The binder covers a patch of β-strands and adjoining loops on an Ig-like C2-type domain of human neural cell adhesion molecule L1-like protein. The patch combines hydrophobic side chains, exposed backbone and a loop rich in glutamate. The binder is an antibody Fv, and its residues are marked HC (heavy chain) or LC (light chain). Unmarked residues belong to the target, and numbering is sequential along each chain.

Target sequence: PSVPKFPKEKIDPLEVEEGDPIVLPCNPPKGLPPLHIYWMNIELEHIEQDERVYMSQKGDLYFANVEEKDSRNDYCCFAAFPRLRTIVQKMPMKLT

Starting design: VH: QVQLQESGPGLVKPSETLSLTCTVSGFSIGANLWHWVRQAPGKGLEWLGVIFEAERTSYNTPFTSRLTISVDTSKNQFSLKLSSVTAADTAVYYCARNDSSYFDHWGQGTLVTVSS VL: EIVLTQSPDFQSVTPKEKVTITCRASQSVSKYLHWYQQKPDQSPKLLIKHATTLESGIPSRFSGSGSGTDFTLTINSLEAEDAATYYCQQGRRLPVTFGQGTKLEIK

Predicted starting complex, target first:
């Protein structure tokens, strides 16, 4: 069986104005359940979640109202498939 | 039948390069996050660095000028090279897999002694 | 760098007693604090992940609590095989850091 993979294609920056909402999609690859999704930056720091910044059940990262501090070029979605012993990372996403 | 296994010389002379390999079974090396951690005799655990995406590395600050971590996808292995070693680098070296910030699989460890 | 300070460094304990080990972080690590057991000449073994979640296969006498900067590992009714050194580890951000360790011995 093939190993789940994210596309390696570079993702265009997501542009949003301060105060507006935005969603960073994960779109995890298909694989053997269960699937665990988590968001980190490229330095493996977990993206903290609260009422303003949170992950949906589908694994997408929601910003209710973007602040200047949210402007980063390294938001990474990770998809873990324990039964396949596989953890894969989506190409970094930039928020401007 | 999941296993991480360190291998390499157990004795290294000062100023030379310490070179270790971790052979991985039951995981795909190109998917997953791979770390090196060491433990000096009678001391605690010290994180050295990580490699992920088979190419991106991050090293602990004291080691940035001396440490190289790399992957050999064809052999399902990842490696550590630490240059210009001194007695202070004597330790048990572990390879490990990270999941969501914790280490869920460790190798058995290999002692490397730096001595004339 | 986030410094983890464990307490105590060493404790001699009687079987069946309750043991509490603390870990204090120099800045918040949220719930990304993990506990390991290491016996002599062995690699560390994951006990508790994300502060409170017991790893599969670990006896229920082990539990973890805390969030932010103050964390506790508890062993209810200590058994002889629990003699080991215990480490906390933060995974909140790089560099990964460990506490200095707490050695438990049986009286």

All structures and binding outcomes described here come from computation, and none has been measured. Each variant is compared with the template, the best design up to that point.

## LC Y32Q

In the starting design, LC Y32 of CDR-L1 rests against H46 in the target's acidic loop. Its mutation to glutamine is predicted to be severely damaging. The variant has no reliable bound pose, but a flexible amide is probably a poor substitute for an aromatic ring beside histidine.

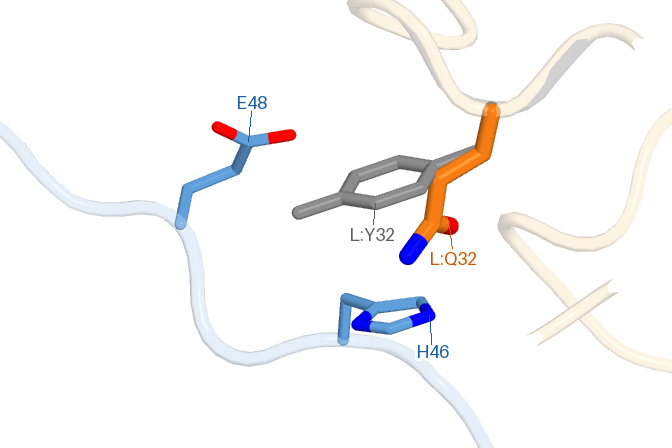
LC Y32Q overlaid on the template's pose, with the old side chain in gray, the new one in orange and target residues H46 and E48 in blue. The close-ups each come from a single predicted structure, whose polar contacts are dashed; only those that persist from model to model count as bonds in the text.

## HC A31W

Tryptophan replaces HC A31, a CDR-H1 residue that only grazes T86, I87 and V88. Predicted affinity decreases sharply, and the binder cannot be placed with confidence. There may be too little room for an indole so close to this strand.

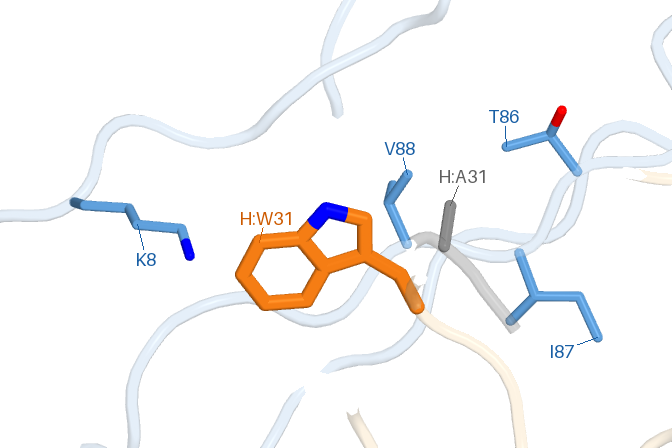
HC A31W with target residues K8, T86, I87 and V88.

## HC N32D

The side chain of HC N32 hydrogen-bonds to the backbone of R85 and I87, while its own backbone pairs with that of I87. Aspartate, though similar in shape, is computed to be highly unfavorable. No dependable pose emerges. A likely cause is that the carboxylate cannot donate hydrogen bonds as the amide does.

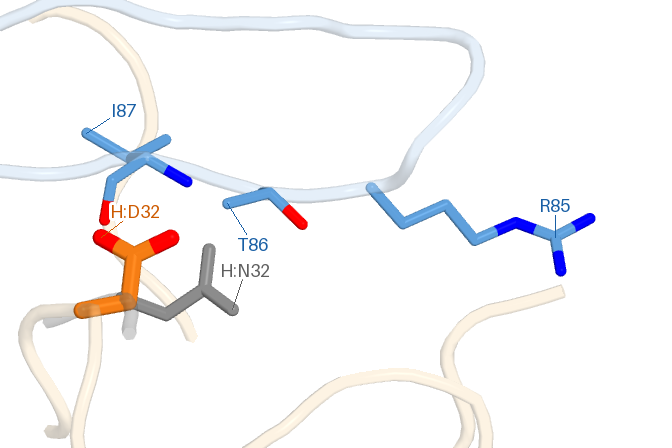
HC N32D overlaid on the template's pose beside target residues R85, T86 and I87.

## HC S101E

HC S101 in CDR-H3, which lightly contacts M40 and H46, becomes glutamate. The modelled interface deteriorates greatly, leaving the binding geometry uncertain. The serine's faint contacts do not explain this, although a longer, charged side chain could be hard to accommodate near M40.

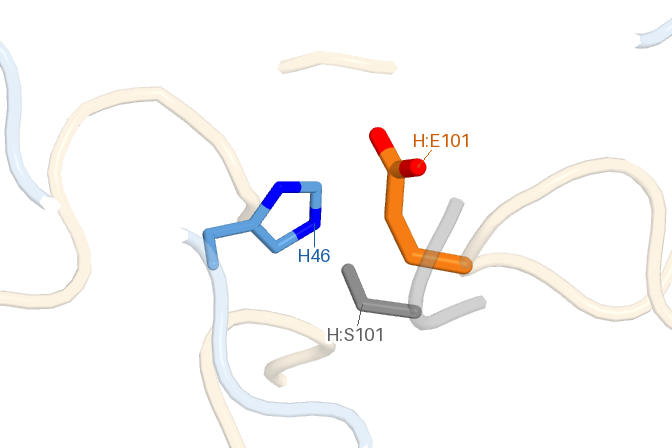
HC S101E with target residue H46.

## HC F27D

This mutation puts aspartate in place of HC F27, whose ring lies against R85. It is predicted to be very damaging, and no convincing complex results. Although aspartate could in principle pair with arginine, the ring's broad packing surface, or its support of CDR-H1, appears to matter more.

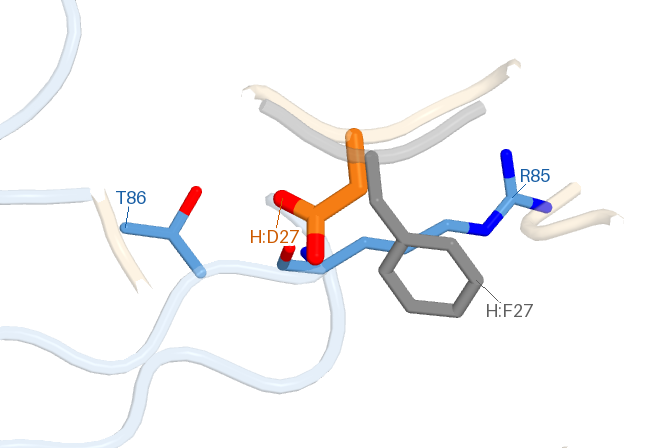
HC F27D overlaid on the template's pose near target residues R85 and T86.

## HC N98Q

HC N98 in CDR-H3 makes only marginal contact with I87. Lengthening it to glutamine is predicted to be advantageous, and this variant becomes the template. HC Q98 brushes M40 and L44 as well as I87, and the neighbouring HC D99 gains a hydrogen bond to Y38. Since the glutamine's own contacts remain light, the benefit may come from a repositioning of the loop.

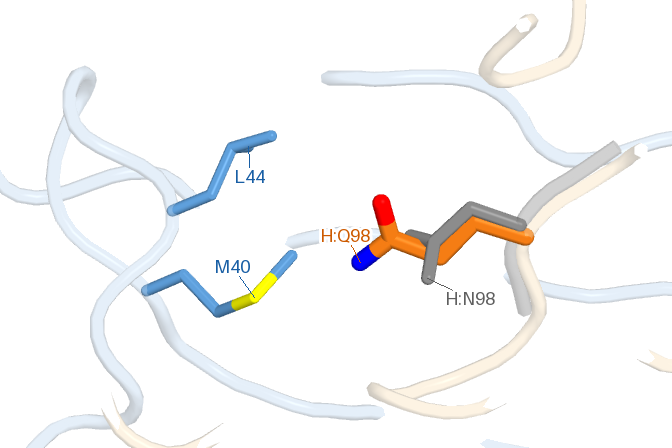
HC N98Q with target residues M40 and L44.

## HC S28F

Phenylalanine replaces HC S28, which scarcely reaches R85. Predicted affinity increases, so the mutation joins HC N98Q in the template. The new ring packs against V3, probably extending the interface with a hydrophobic contact that serine cannot supply.

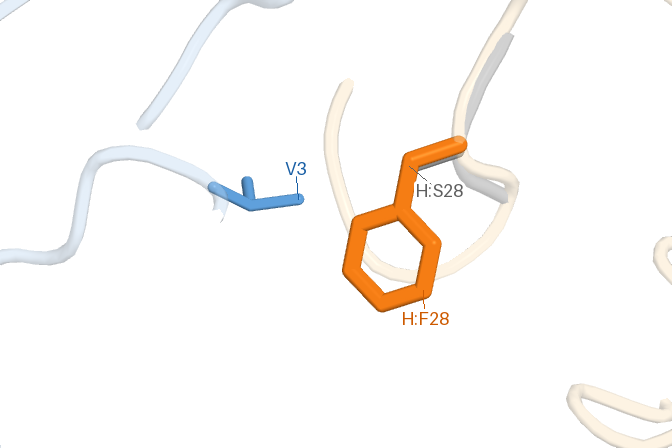
HC S28F with target residue V3.

## HC V50I

HC V50 in CDR-H2 sits against L44, and isoleucine enlarges it by one carbon. The change is computed to be unfavorable. Despite its size, HC I50 makes only slight contact with L44, which suggests that shape matters more here than added hydrophobicity.

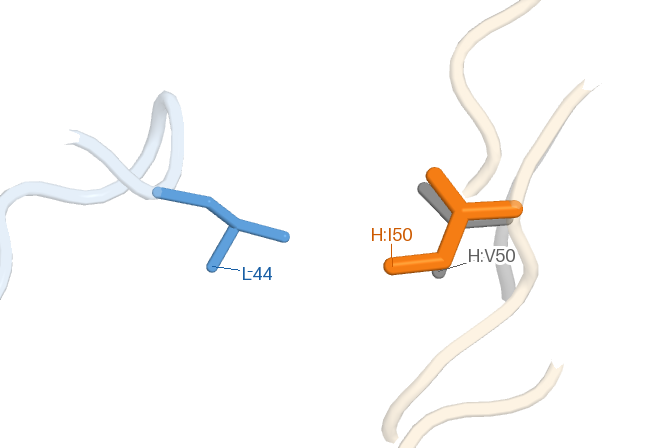
HC V50I with target residue L44.

## HC F52L

The ring of HC F52 contacts L44 and Q89. Leucine is predicted to be tolerated, with no clear gain, and the template keeps phenylalanine. HC L52 packs against F78 instead, HC R56 gains hydrogen bonds to Q89 and the I42 backbone, and HC S100 bonds to H46 through its side chain in place of its backbone. These adjustments may offset the loss of the ring.

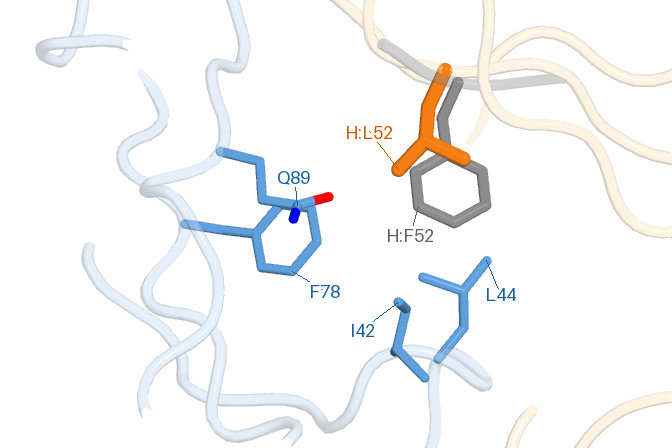
HC F52L with target residues I42, L44, F78 and Q89.

## HC N32I

Here isoleucine replaces the asparagine that bonds to the backbone of R85 and I87. The modelled interface deteriorates markedly. HC I32 lies against I87, but the hydrogen bonds are gone. HC L33 also loses its packing with I87, HC F52 its packing with Q89, and HC E53 its bond to the Q89 backbone. New contacts form elsewhere with V88, I42 and H46, yet they apparently cannot replace the polar attachment to the strand.

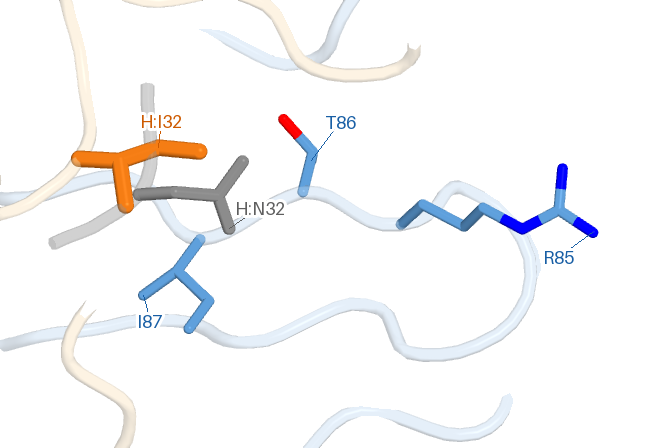
HC N32I with target residues R85, T86 and I87.

## HC E53D

HC E53 forms a salt bridge with K8, packs against Q89 and hydrogen-bonds to the Q89 backbone. When it is shortened to aspartate, predicted affinity decreases. The salt bridge survives while the Q89 contacts disappear, so keeping the charge is evidently not enough.

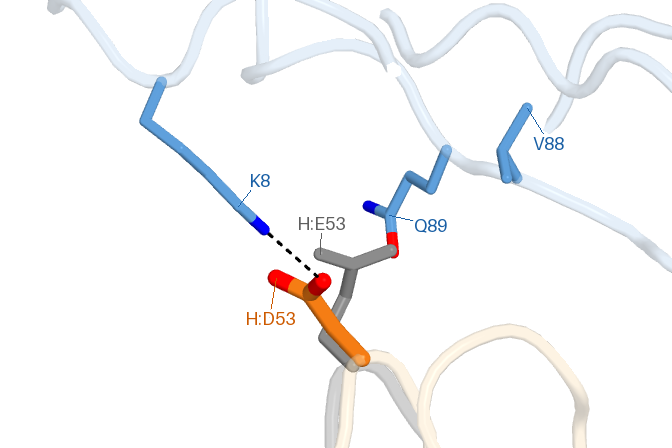
HC E53D with target residues K8, V88 and Q89.

## HC S100I

HC S100 in CDR-H3 uses its backbone to hydrogen-bond with Y38 and H46. Isoleucine at this position is predicted to be damaging. It packs against H36 and Y38, but the backbone bonds are lost, as is the bond from HC D99 to Y38. The branched side chain probably shifts the loop away from its polar partners.

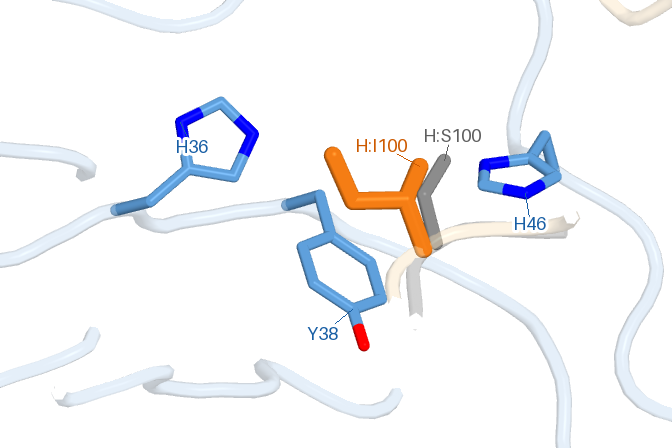
HC S100I with target residues H36, Y38 and H46.

## HC N32F

An aromatic ring now takes the place of the HC N32 amide that engages the R85 and I87 backbone. This mutation is computed to be strongly unfavorable and yields no trustworthy pose. Like aspartate and isoleucine, phenylalanine lacks a side-chain hydrogen-bond donor, which could account for all three outcomes.

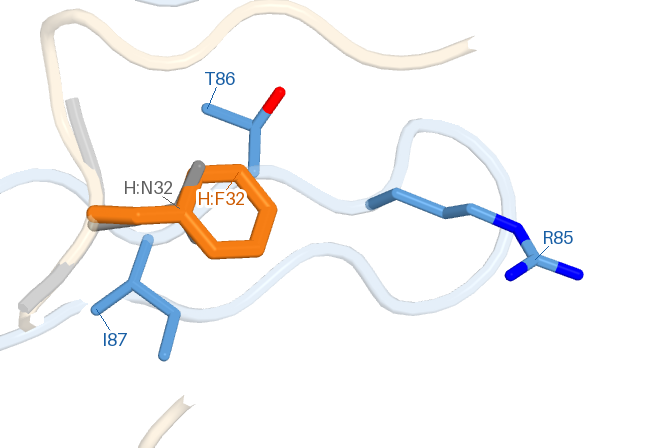
HC N32F with target residues R85, T86 and I87.

## HC E53S

Serine removes both the charge with which HC E53 pairs with K8 and much of its reach toward Q89. Predicted affinity is essentially unchanged, and the template retains glutamate. HC S53 only skims Q89, so the salt bridge seems dispensable. The contacts do not explain why serine fares better than aspartate, though a short carboxylate may pay a desolvation cost that a neutral residue avoids.

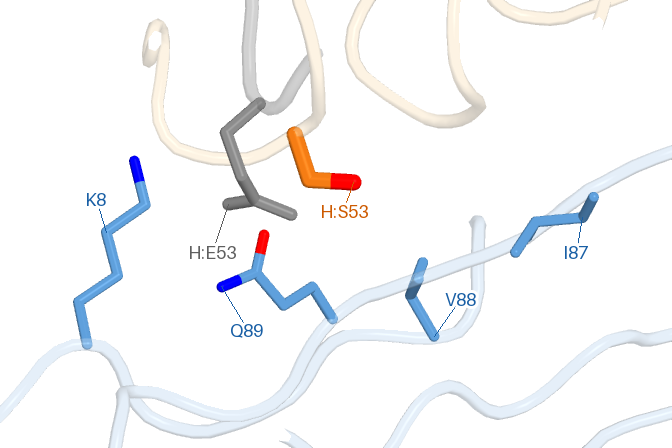
HC E53S with target residues K8, I87, V88 and Q89.

## LC Y32E

LC Y32, the tyrosine resting on H46, is changed to glutamate. Predicted affinity decreases steeply, and the bound arrangement is unresolved. Repulsion from nearby E48 may contribute, but the similar outcome with neutral glutamine points to loss of the ring as the shared cause.

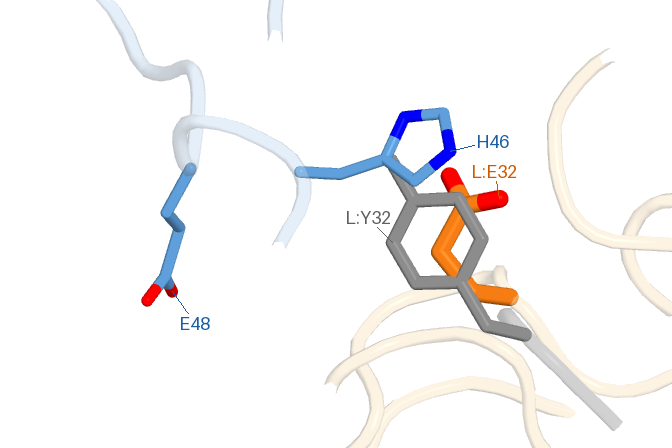
LC Y32E overlaid on the template's pose beside target residues H46 and E48.

## HC F52W

Tryptophan enlarges the HC F52 ring that meets L44 and Q89. The modelled interface improves, and the mutation is carried forward. HC W52 packs against I42, L44 and F78 and hydrogen-bonds to Q89. The indole seems to span surfaces that phenylalanine and leucine reach separately, while adding a donor that neither has.

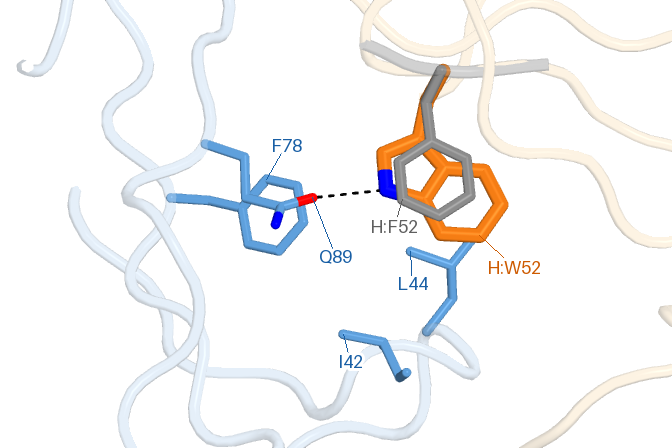
HC F52W with target residues I42, L44, F78 and Q89.

## The resulting design and the target's preferences

The best design overall is HC S28F/F52W/N98Q. It is computed to be far more favorable than the starting design, and its interface is predicted with moderate confidence.

Final design: VH: QVQLQESGPGLVKPSETLSLTCTVSGFFIGANLWHWVRQAPGKGLEWLGVIWEAERTSYNTPFTSRLTISVDTSKNQFSLKLSSVTAADTAVYYCARQDSSYFDHWGQGTLVTVSS VL: EIVLTQSPDFQSVTPKEKVTITCRASQSVSKYLHWYQQKPDQSPKLLIKHATTLESGIPSRFSGSGSGTDFTLTINSLEAEDAATYYCQQGRRLPVTFGQGTKLEIK

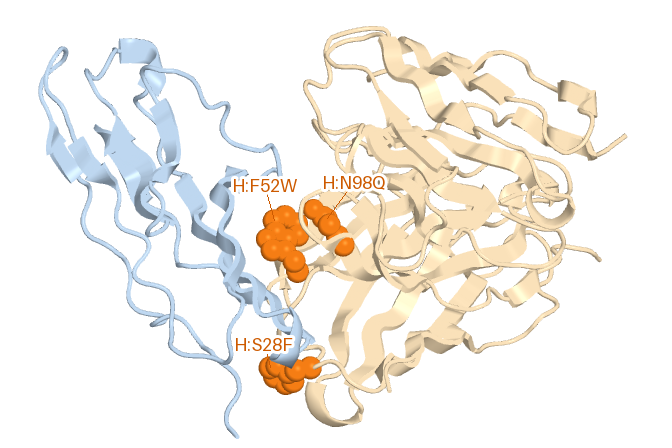
The whole final complex, with the target in pale blue, the binder in pale orange and the HC S28F/F52W/N98Q side chains as orange spheres.

Along the target strand from R85 to I87, the predictions favor an amide that bonds to the backbone, supplied by HC N32, with a small residue beside it at HC 31. They also favor aromatic rings at HC 27 against R85, at HC 28 against V3 and at LC 32 against H46. The hydrophobic patch of I42, L44 and F78 is best matched by tryptophan at HC 52, with valine at HC 50. In CDR-H3, HC Q98 and serines at HC 100 and HC 101 suit a loop that hydrogen-bonds to Y38 and H46. HC 53 accepts glutamate or serine. In the final model, HC L33 also packs against L44, F78 and I87, and LC R92 and LC R93 form salt bridges with the acidic loop, but no variant tests these positions.

The predictions disfavor replacing HC N32, trading the rings of HC F27 or LC Y32 for acidic or amide side chains, and adding bulk at HC 31, HC 50, HC 100 or HC 101. They likewise disfavor aspartate at HC 53, even though it keeps its salt bridge. Added size is predicted to help where it reaches more of the target while preserving the hydrogen bonds already in place.